Substitutions in a minibinder against methylated-DNA--[protein]-cysteine S-methyltransferase

Our target is methylated-DNA--[protein]-cysteine S-methyltransferase from Coriobacteriales.

Target sequence: MYYTECQTPLVGTLTLASDGTSICGCWFDSGRRFGYGADGTFERKDNLAVLEQAKDWLGRYFSGMQPDPRELPLAPRGTEFQKLVRSALLDIPYGTTVTYGDLARVIEVKSGRRQSPRAIGGAVGRNIYAVIVACHRVIGSDGSLTGFSGGIDRKAALLEFERATKSL

Starting binder sequence: QDAEEEAEELVDAAIRSGDPDALLRVFLALAAMLKSGGSSGFSRSSIRTMARRVRRKLYEIMRR

Modelled complex:
Amino acid sequence: MYYTECQTPLVGTLTLASDGTSICGCWFDSGRRFGYGADGTFERKDNLAVLEQAKDWLGRYFSGMQPDPRELPLAPRGTEFQKLVRSALLDIPYGTTVTYGDLARVIEVKSGRRQSPRAIGGAVGRNIYAVIVACHRVIGSDGSLTGFSGGIDRKAALLEFERATKSL
Amino acid sequence: QDAEEEAEELVDAAIRSGDPDALLRVFLALAAMLKSGGSSGFSRSSIRTMARRVRRKLYEIMRR
């Protein structure tokens, strides 16, 4: 795996990983889920084109430009269930939130099978593309911000940032 | 009018600093002023212009 780091003004350092052609992960530098879904050793390669593309995307995101995550060549990693959850996460609009229950219903429609809320929460929490695939937009039915790999403070910051910049 | 001049000076200082934390703080403050409406004494077009300047600088810094 190749990697680079992206310093952000809001949520600190993100680590981006690539196999050379696709983005294979984006993680907070000290989170419990750091490196989740990646295998092998990491070699720093700041000039790799796909990693530069991802850093540009993050630069646009933290500048409030609302870039489309589908611009990036995200590797289709994970279980079929994780990929289905990722697809649903990609559909949550910038500056909005959904509940875990809302997401479970979306997945039920897509898969034709009922999903347990715990399984949905687990897959959201194991998201390998922090910020880029917006797991931070999924909240508890009571508004709680638990379950985010970057912690409650980063989740709150991302949500407030998106709300504040949505109409710019 | 003095308030707009002071805001422009704060924007200019953040841009000169090149500090992404300062730029983000100013950017979010400008966004909040747009949400509060006209009670601030600022024109909405002036606020948007300042926000675009801050956004452009922040993007330029993060590209590097």

All the structures and binding effects we discuss are computed, and none is measured.

We begin with the binder substitutions R48->N/L58->F, after which binding is predicted to be far weaker. In the starting binder, R48 hydrogen bonds to the backbone of target S167, while L58 only grazes target F62 and S63. Asparagine may be too short for that bond, and phenylalanine may crowd the interface, but the variant has no reliable pose in which to check. We keep the starting sequence as the parent.

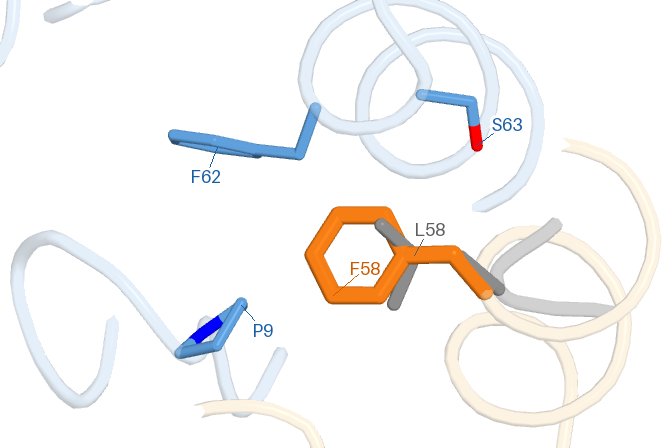
L58->F beside target P9, F62 and S63, with the old side chain in gray, the new one in orange and target residues in blue. Each close-up shows one of several predicted models, with close polar atoms joined by dashes; the text goes by what most predictions agree on, which may be fewer bonds.

With L28->M/R55->Q, the modelled interaction benefits. On the binder's second helix, L28 rests against target F161, whereas the longer, flexible methionine also reaches target E160 and A164. On the third helix, glutamine keeps the arginine's packing against target S63 and M65 and adds a hydrogen bond to that serine's backbone. Either could explain the gain, and both enter the parent sequence.

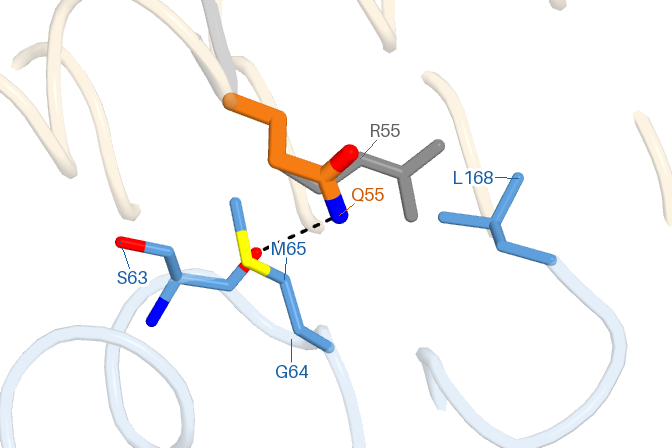
R55->Q with target S63, G64, M65 and L168.

After L34->V/L58->A, the binder is expected to lose affinity relative to the parent. Valine still meets target L168, as leucine does, but alanine at 58 almost loses touch with target S63. Both side chains shrink, so they may cover less surface, and new contacts from binder R48 and A51 do not appear to compensate.

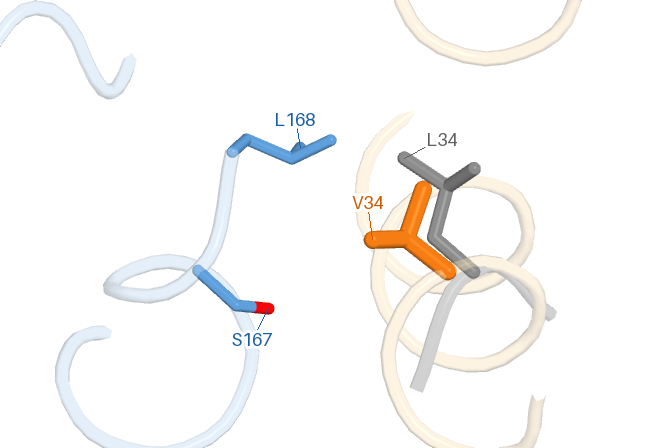
L34->V next to target S167 and L168.

Predicted binding after Q55->E/M62->R is much weaker. The parent's M62 lies against target T8, P9, G59 and F62, a largely nonpolar patch that probably suits a charge poorly. Glutamate at 55, meanwhile, cannot donate a hydrogen bond as glutamine can. No dependable pose emerges, so both explanations remain inferences.

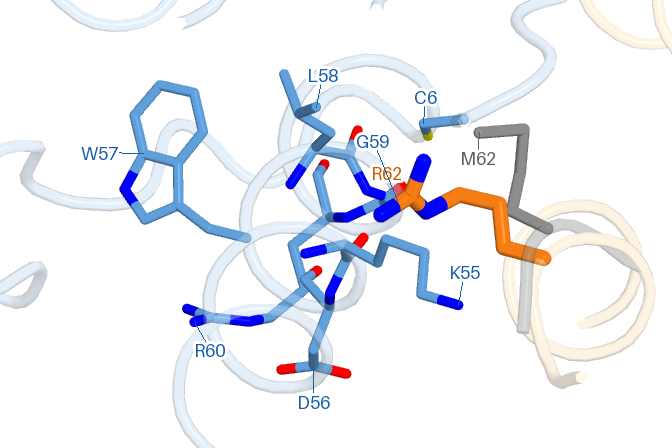
M62->R laid onto the parent's pose, near target residues including D56, L58, G59 and R60.

The computed interaction between the target and the M28->I/L58->D variant suffers badly. Branched isoleucine may lack the reach of M28 across target E160, F161 and A164, and aspartate puts a charge where leucine rests on target S63. The variant cannot be placed with confidence, and we cannot separate the two effects.

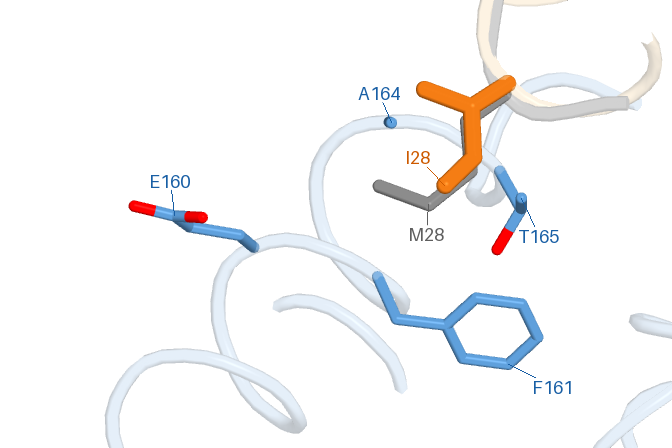
M28->I with target E160, F161, A164 and T165.

After Q55->M/L58->F, we see a large predicted loss in affinity, again without a trustworthy pose. Methionine cannot reproduce the hydrogen bond from the Q55 side chain to target S63. This is also the second poor result involving phenylalanine at binder position 58, which makes us suspect that a ring fits badly there.

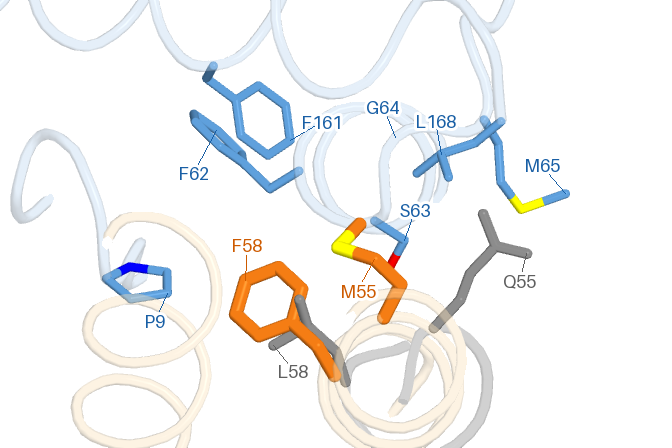
Q55->M/L58->F among target residues including F62, S63, G64 and M65.

Binding after P20->N/Y59->Q is computed to be far weaker. In the parent, P20 touches target P9. Binder Y59 does much more: it hydrogen bonds to target D56, lies across target D56, G59, R60 and M65, and bonds to target S63 through its backbone. Glutamine has no comparable flat surface, a plausible cause, though the proline changes too and the new pose is uncertain.

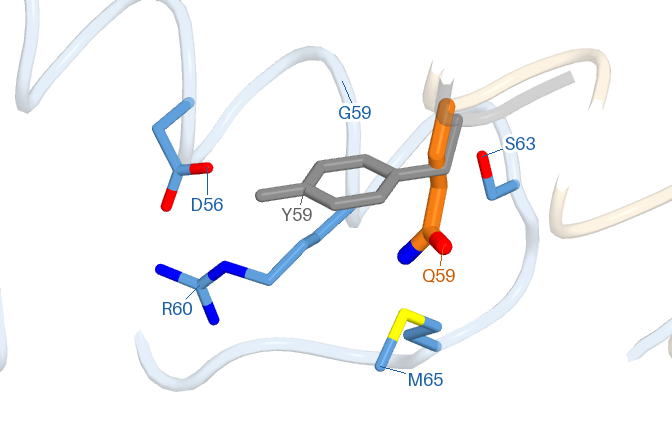
Y59->Q with target D56, G59, R60, S63 and M65.

With L24->F/Q55->G, the predicted interaction is essentially unaffected. Phenylalanine meets the same target residues as leucine, P9, L10 and F161. Glycine gives up the glutamine's packing but bonds to target S63 through its backbone, and binder R63 gains a salt bridge to target D56. So a side chain at 55 seems dispensable in this setting. We stay with the parent.

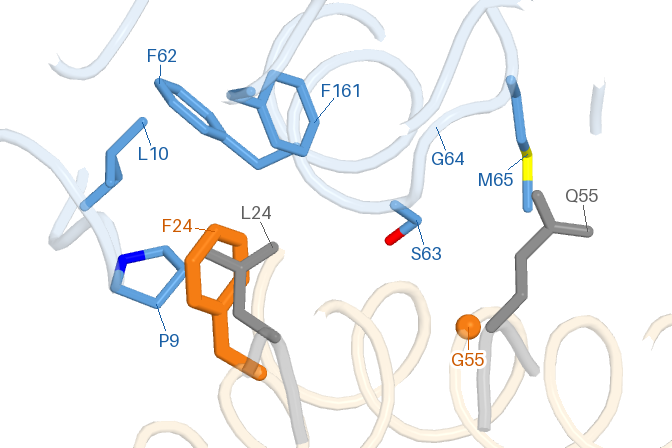
L24->F/Q55->G with target residues including P9, L10, S63 and F161.

After L24->A/R64->Q, the binder is predicted to gain affinity over the parent. Alanine keeps contact with target P9 and L10 but no longer reaches target F161, and binder D21 gains a hydrogen bond to the backbone of target L10. Perhaps the smaller side chain lets the helix settle closer to that loop. Binder position 64 has no steady contact before or after, although an indirect effect is possible. We carry both substitutions forward.

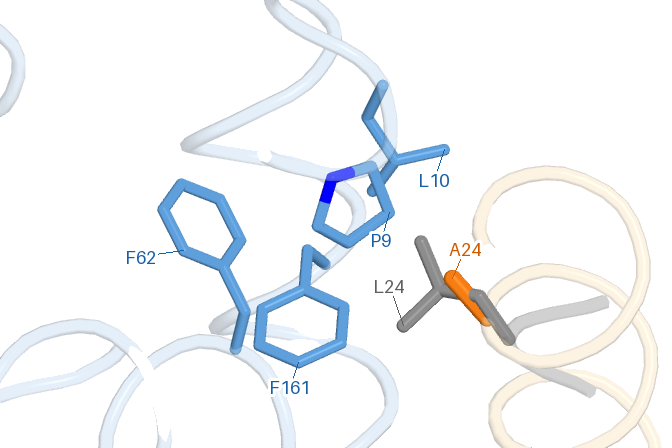
L24->A facing target P9, L10, F62 and F161.

Modelled binding after L58->Y/R63->H is much weaker. In this parent, L58 just brushes target P9, F62 and S63, and R63 forms a salt bridge with target D56. Histidine, shorter and mostly neutral, is unlikely to keep that bridge, and tyrosine brings another ring to 58. No convincing pose is available to distinguish these ideas.

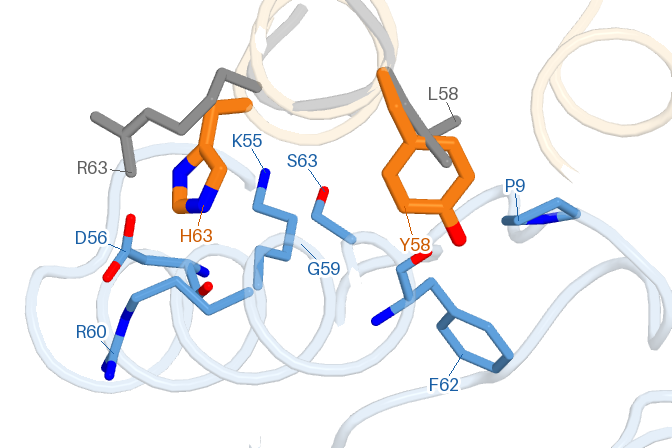
L58->Y/R63->H laid onto the parent's pose, near target residues including D56, F62 and S63.

The interaction with the K35->L/L58->Y variant is also predicted to suffer heavily, with no settled pose. Binder K35 hydrogen bonds to the backbone of target R163 and leans on target A164, and a leucine side chain cannot make that bond. But tyrosine at 58 is present again, so we cannot say how much the lysine matters.

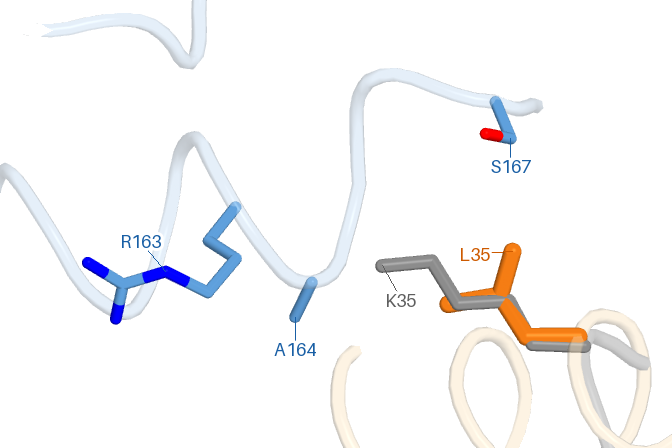
K35->L laid onto the parent's pose beside target R163, A164 and S167.

After F27->R/A31->G, the computed affinity rises above the parent's. Binder F27 lies against target S63, T165 and L168. Arginine keeps the latter two contacts, presumably through its long hydrocarbon stem, and hydrogen bonds to the backbone of target S63. Glycine largely gives up the alanine's contact with target T165 and L168, yet binder D21, M28 and L34 pick up packing on target P9, L10 and S167, respectively. The helix may be seating more snugly, and this pair joins the parent sequence.

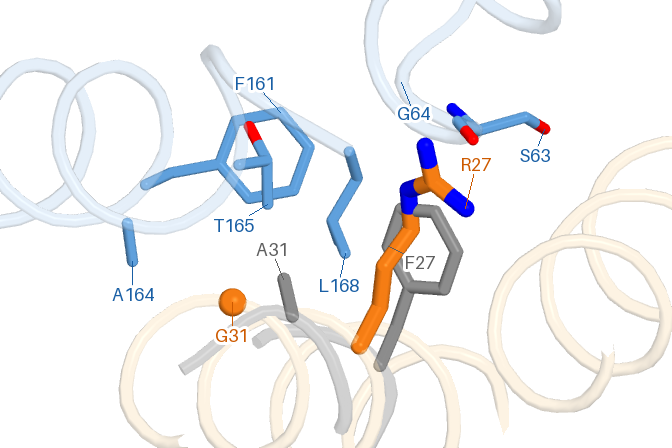
F27->R/A31->G with target residues including S63, A164, T165 and L168.

Binding after D21->K/Q55->N is expected to be far weaker, and the pose becomes unreliable. Binder D21 touches target P9 and bonds to the backbone of target L10, where lysine cannot stand in as a hydrogen bond acceptor. Asparagine may fall short of target S63, but the earlier tolerance of glycine at 55 turns our suspicion toward the lost aspartate.

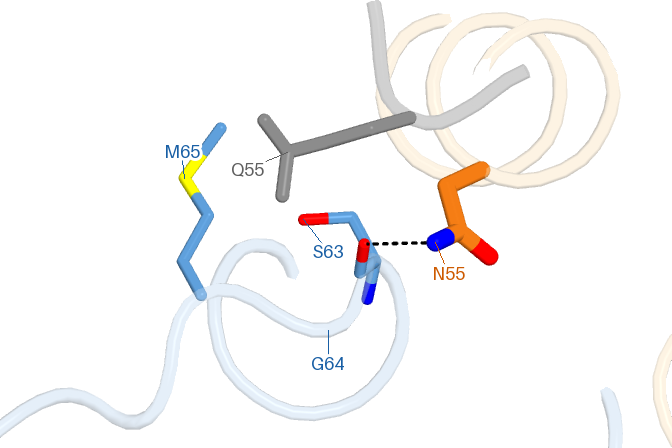
Q55->N beside target S63, G64 and M65.

With P20->L/L58->I, the modelled interaction suffers. Leucine at 20 extends the proline's contact with target P9 to target T8, and isoleucine still rests on target S63. Elsewhere, however, binder D21 and M28 lose packing on target P9 and L10, and binder Y59 loses its backbone bond to target S63. A small shift in fit may outweigh the contacts gained.

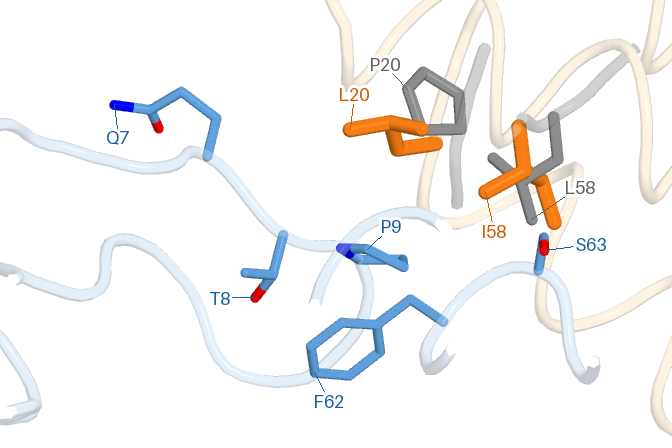
P20->L/L58->I with target Q7, T8, P9, F62 and S63.

After Q1->S/A32->D, predicted affinity is about level with the parent's. Binder position 1 stays clear of the target. Alanine at 32 hardly reaches target A164, while aspartate forms a salt bridge with target R163 but also approaches the negatively charged target E160. Attraction and repulsion may cancel, and we leave the parent unchanged.

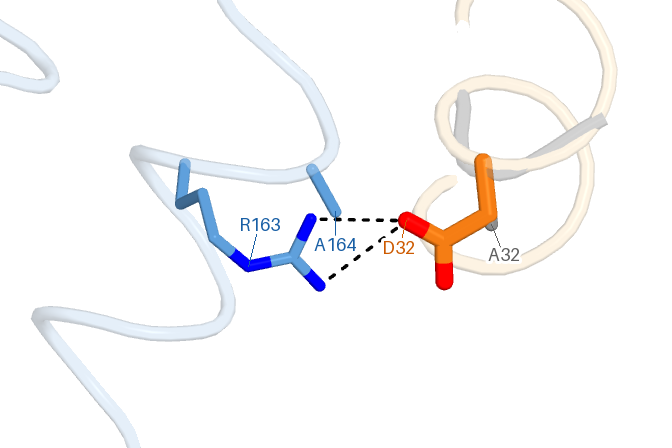
A32->D near target R163 and A164.

Binding after P20->E/R27->Q is predicted to be weaker. Glutamate still touches target P9, and glutamine preserves the arginine's bond to target S63 and its contact with target L168, but loses target T165. Binder D21 and M28 also lose packing on target P9 and L10. Keeping the hydrogen bond at 27 is apparently not enough in this pair.

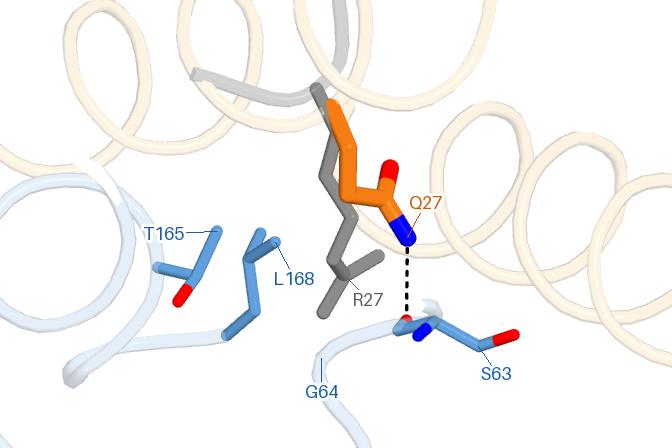
R27->Q with target S63, G64, T165 and L168.

The computed interaction with the P20->L/R27->F variant is about unchanged. Leucine spreads over target Q7, T8 and P9. Phenylalanine trades the arginine's hydrogen bond for broader packing on target S63, G64, F161, T165 and L168, while binder D21, R25 and M28 lose packing on target P9 and L10. Position 27 seems to accept either large side chain, and this result hints that isoleucine at 58 was the liability when leucine at 20 appeared earlier. The parent stays.

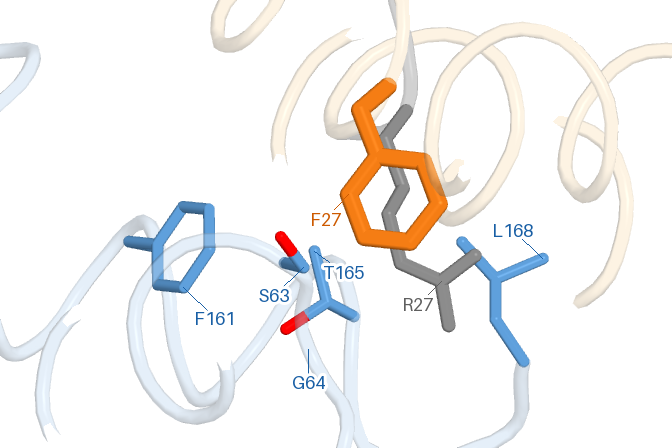
R27->F with target S63, G64, F161, T165 and L168.

After D21->I/R25->M, the binder shows a large predicted loss in affinity. Isoleucine still touches target P9 but cannot make the aspartate's bond to the backbone of target L10, and methionine loses the arginine's contact with that leucine. Binder P20, M28 and M62 also lose contacts along target T8 to L10. The hold on this loop seems to loosen, even though both replacements are more hydrophobic.

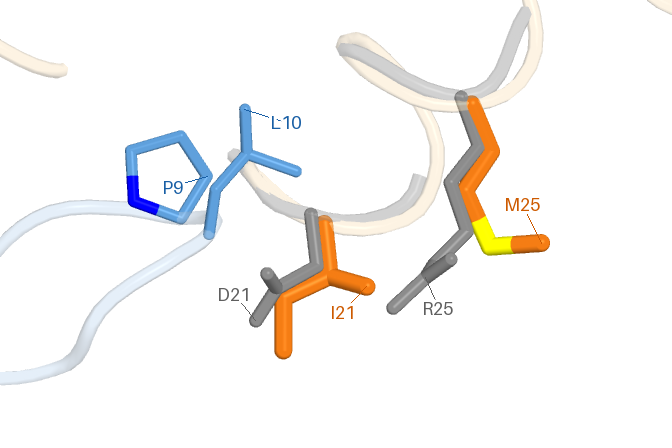
D21->I/R25->M beside target P9 and L10.

Modelled binding after K35->R/L58->R is far weaker, with no credible pose. Arginine could in principle keep the bond that binder K35 makes to the backbone of target R163. At 58, it replaces a leucine resting on target S63 with a long, charged side chain, which looks the more disruptive change, although neither is tested alone.

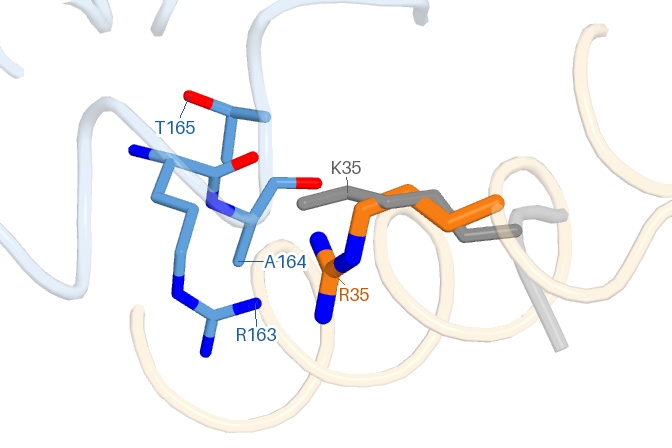
K35->R laid onto the parent's pose near target R163, A164 and T165.

The best design overall therefore carries L24->A/F27->R/L28->M/A31->G/R55->Q/R64->Q. It has a confidently modelled interface and is predicted to bind far better than the starting binder.

Final binder sequence: QDAEEEAEELVDAAIRSGDPDALARVRMALGAMLKSGGSSGFSRSSIRTMARRVQRKLYEIMRQ

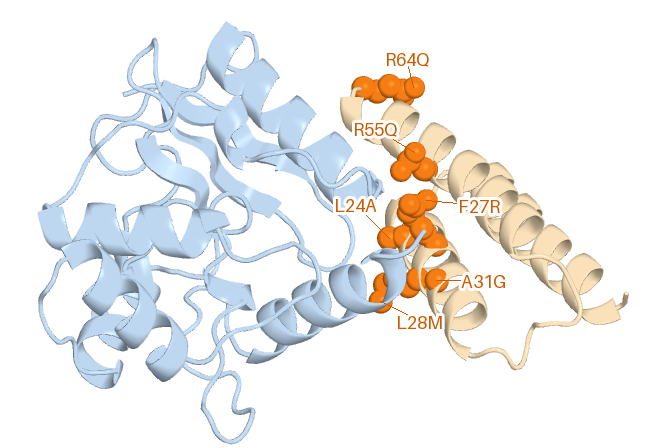
The final complex, with the target in pale blue, the binder in pale orange and side chains that differ from the start as orange spheres.

So what does this target want? Our substitutions come in pairs, so preferences at single positions are inferred. At the target's P9 and L10 loop, the predictions favor a hydrogen bond acceptor such as aspartate at binder position 21, supported by R25 and a small residue at 24. Along target E160 to L168, they favor flexible methionine at 28 and a large side chain at 27, either arginine alongside G31 or, with leucine at 20, phenylalanine. Binder L34 and K35 are best retained.

On the binder's third helix, the predictions favor Y59 against target D56 to M65, nonpolar M62 against target P9 and F62, and glutamine at 55 bonding to the backbone of target S63. They also favor leaving L58 alone: its contact is light, yet every variant that changes it fares worse, especially those with a ring or a charge. They argue against a charge at 62, against removing the ring at 59, and against trading hydrogen bonds to the target's backbone for hydrophobic bulk at 21.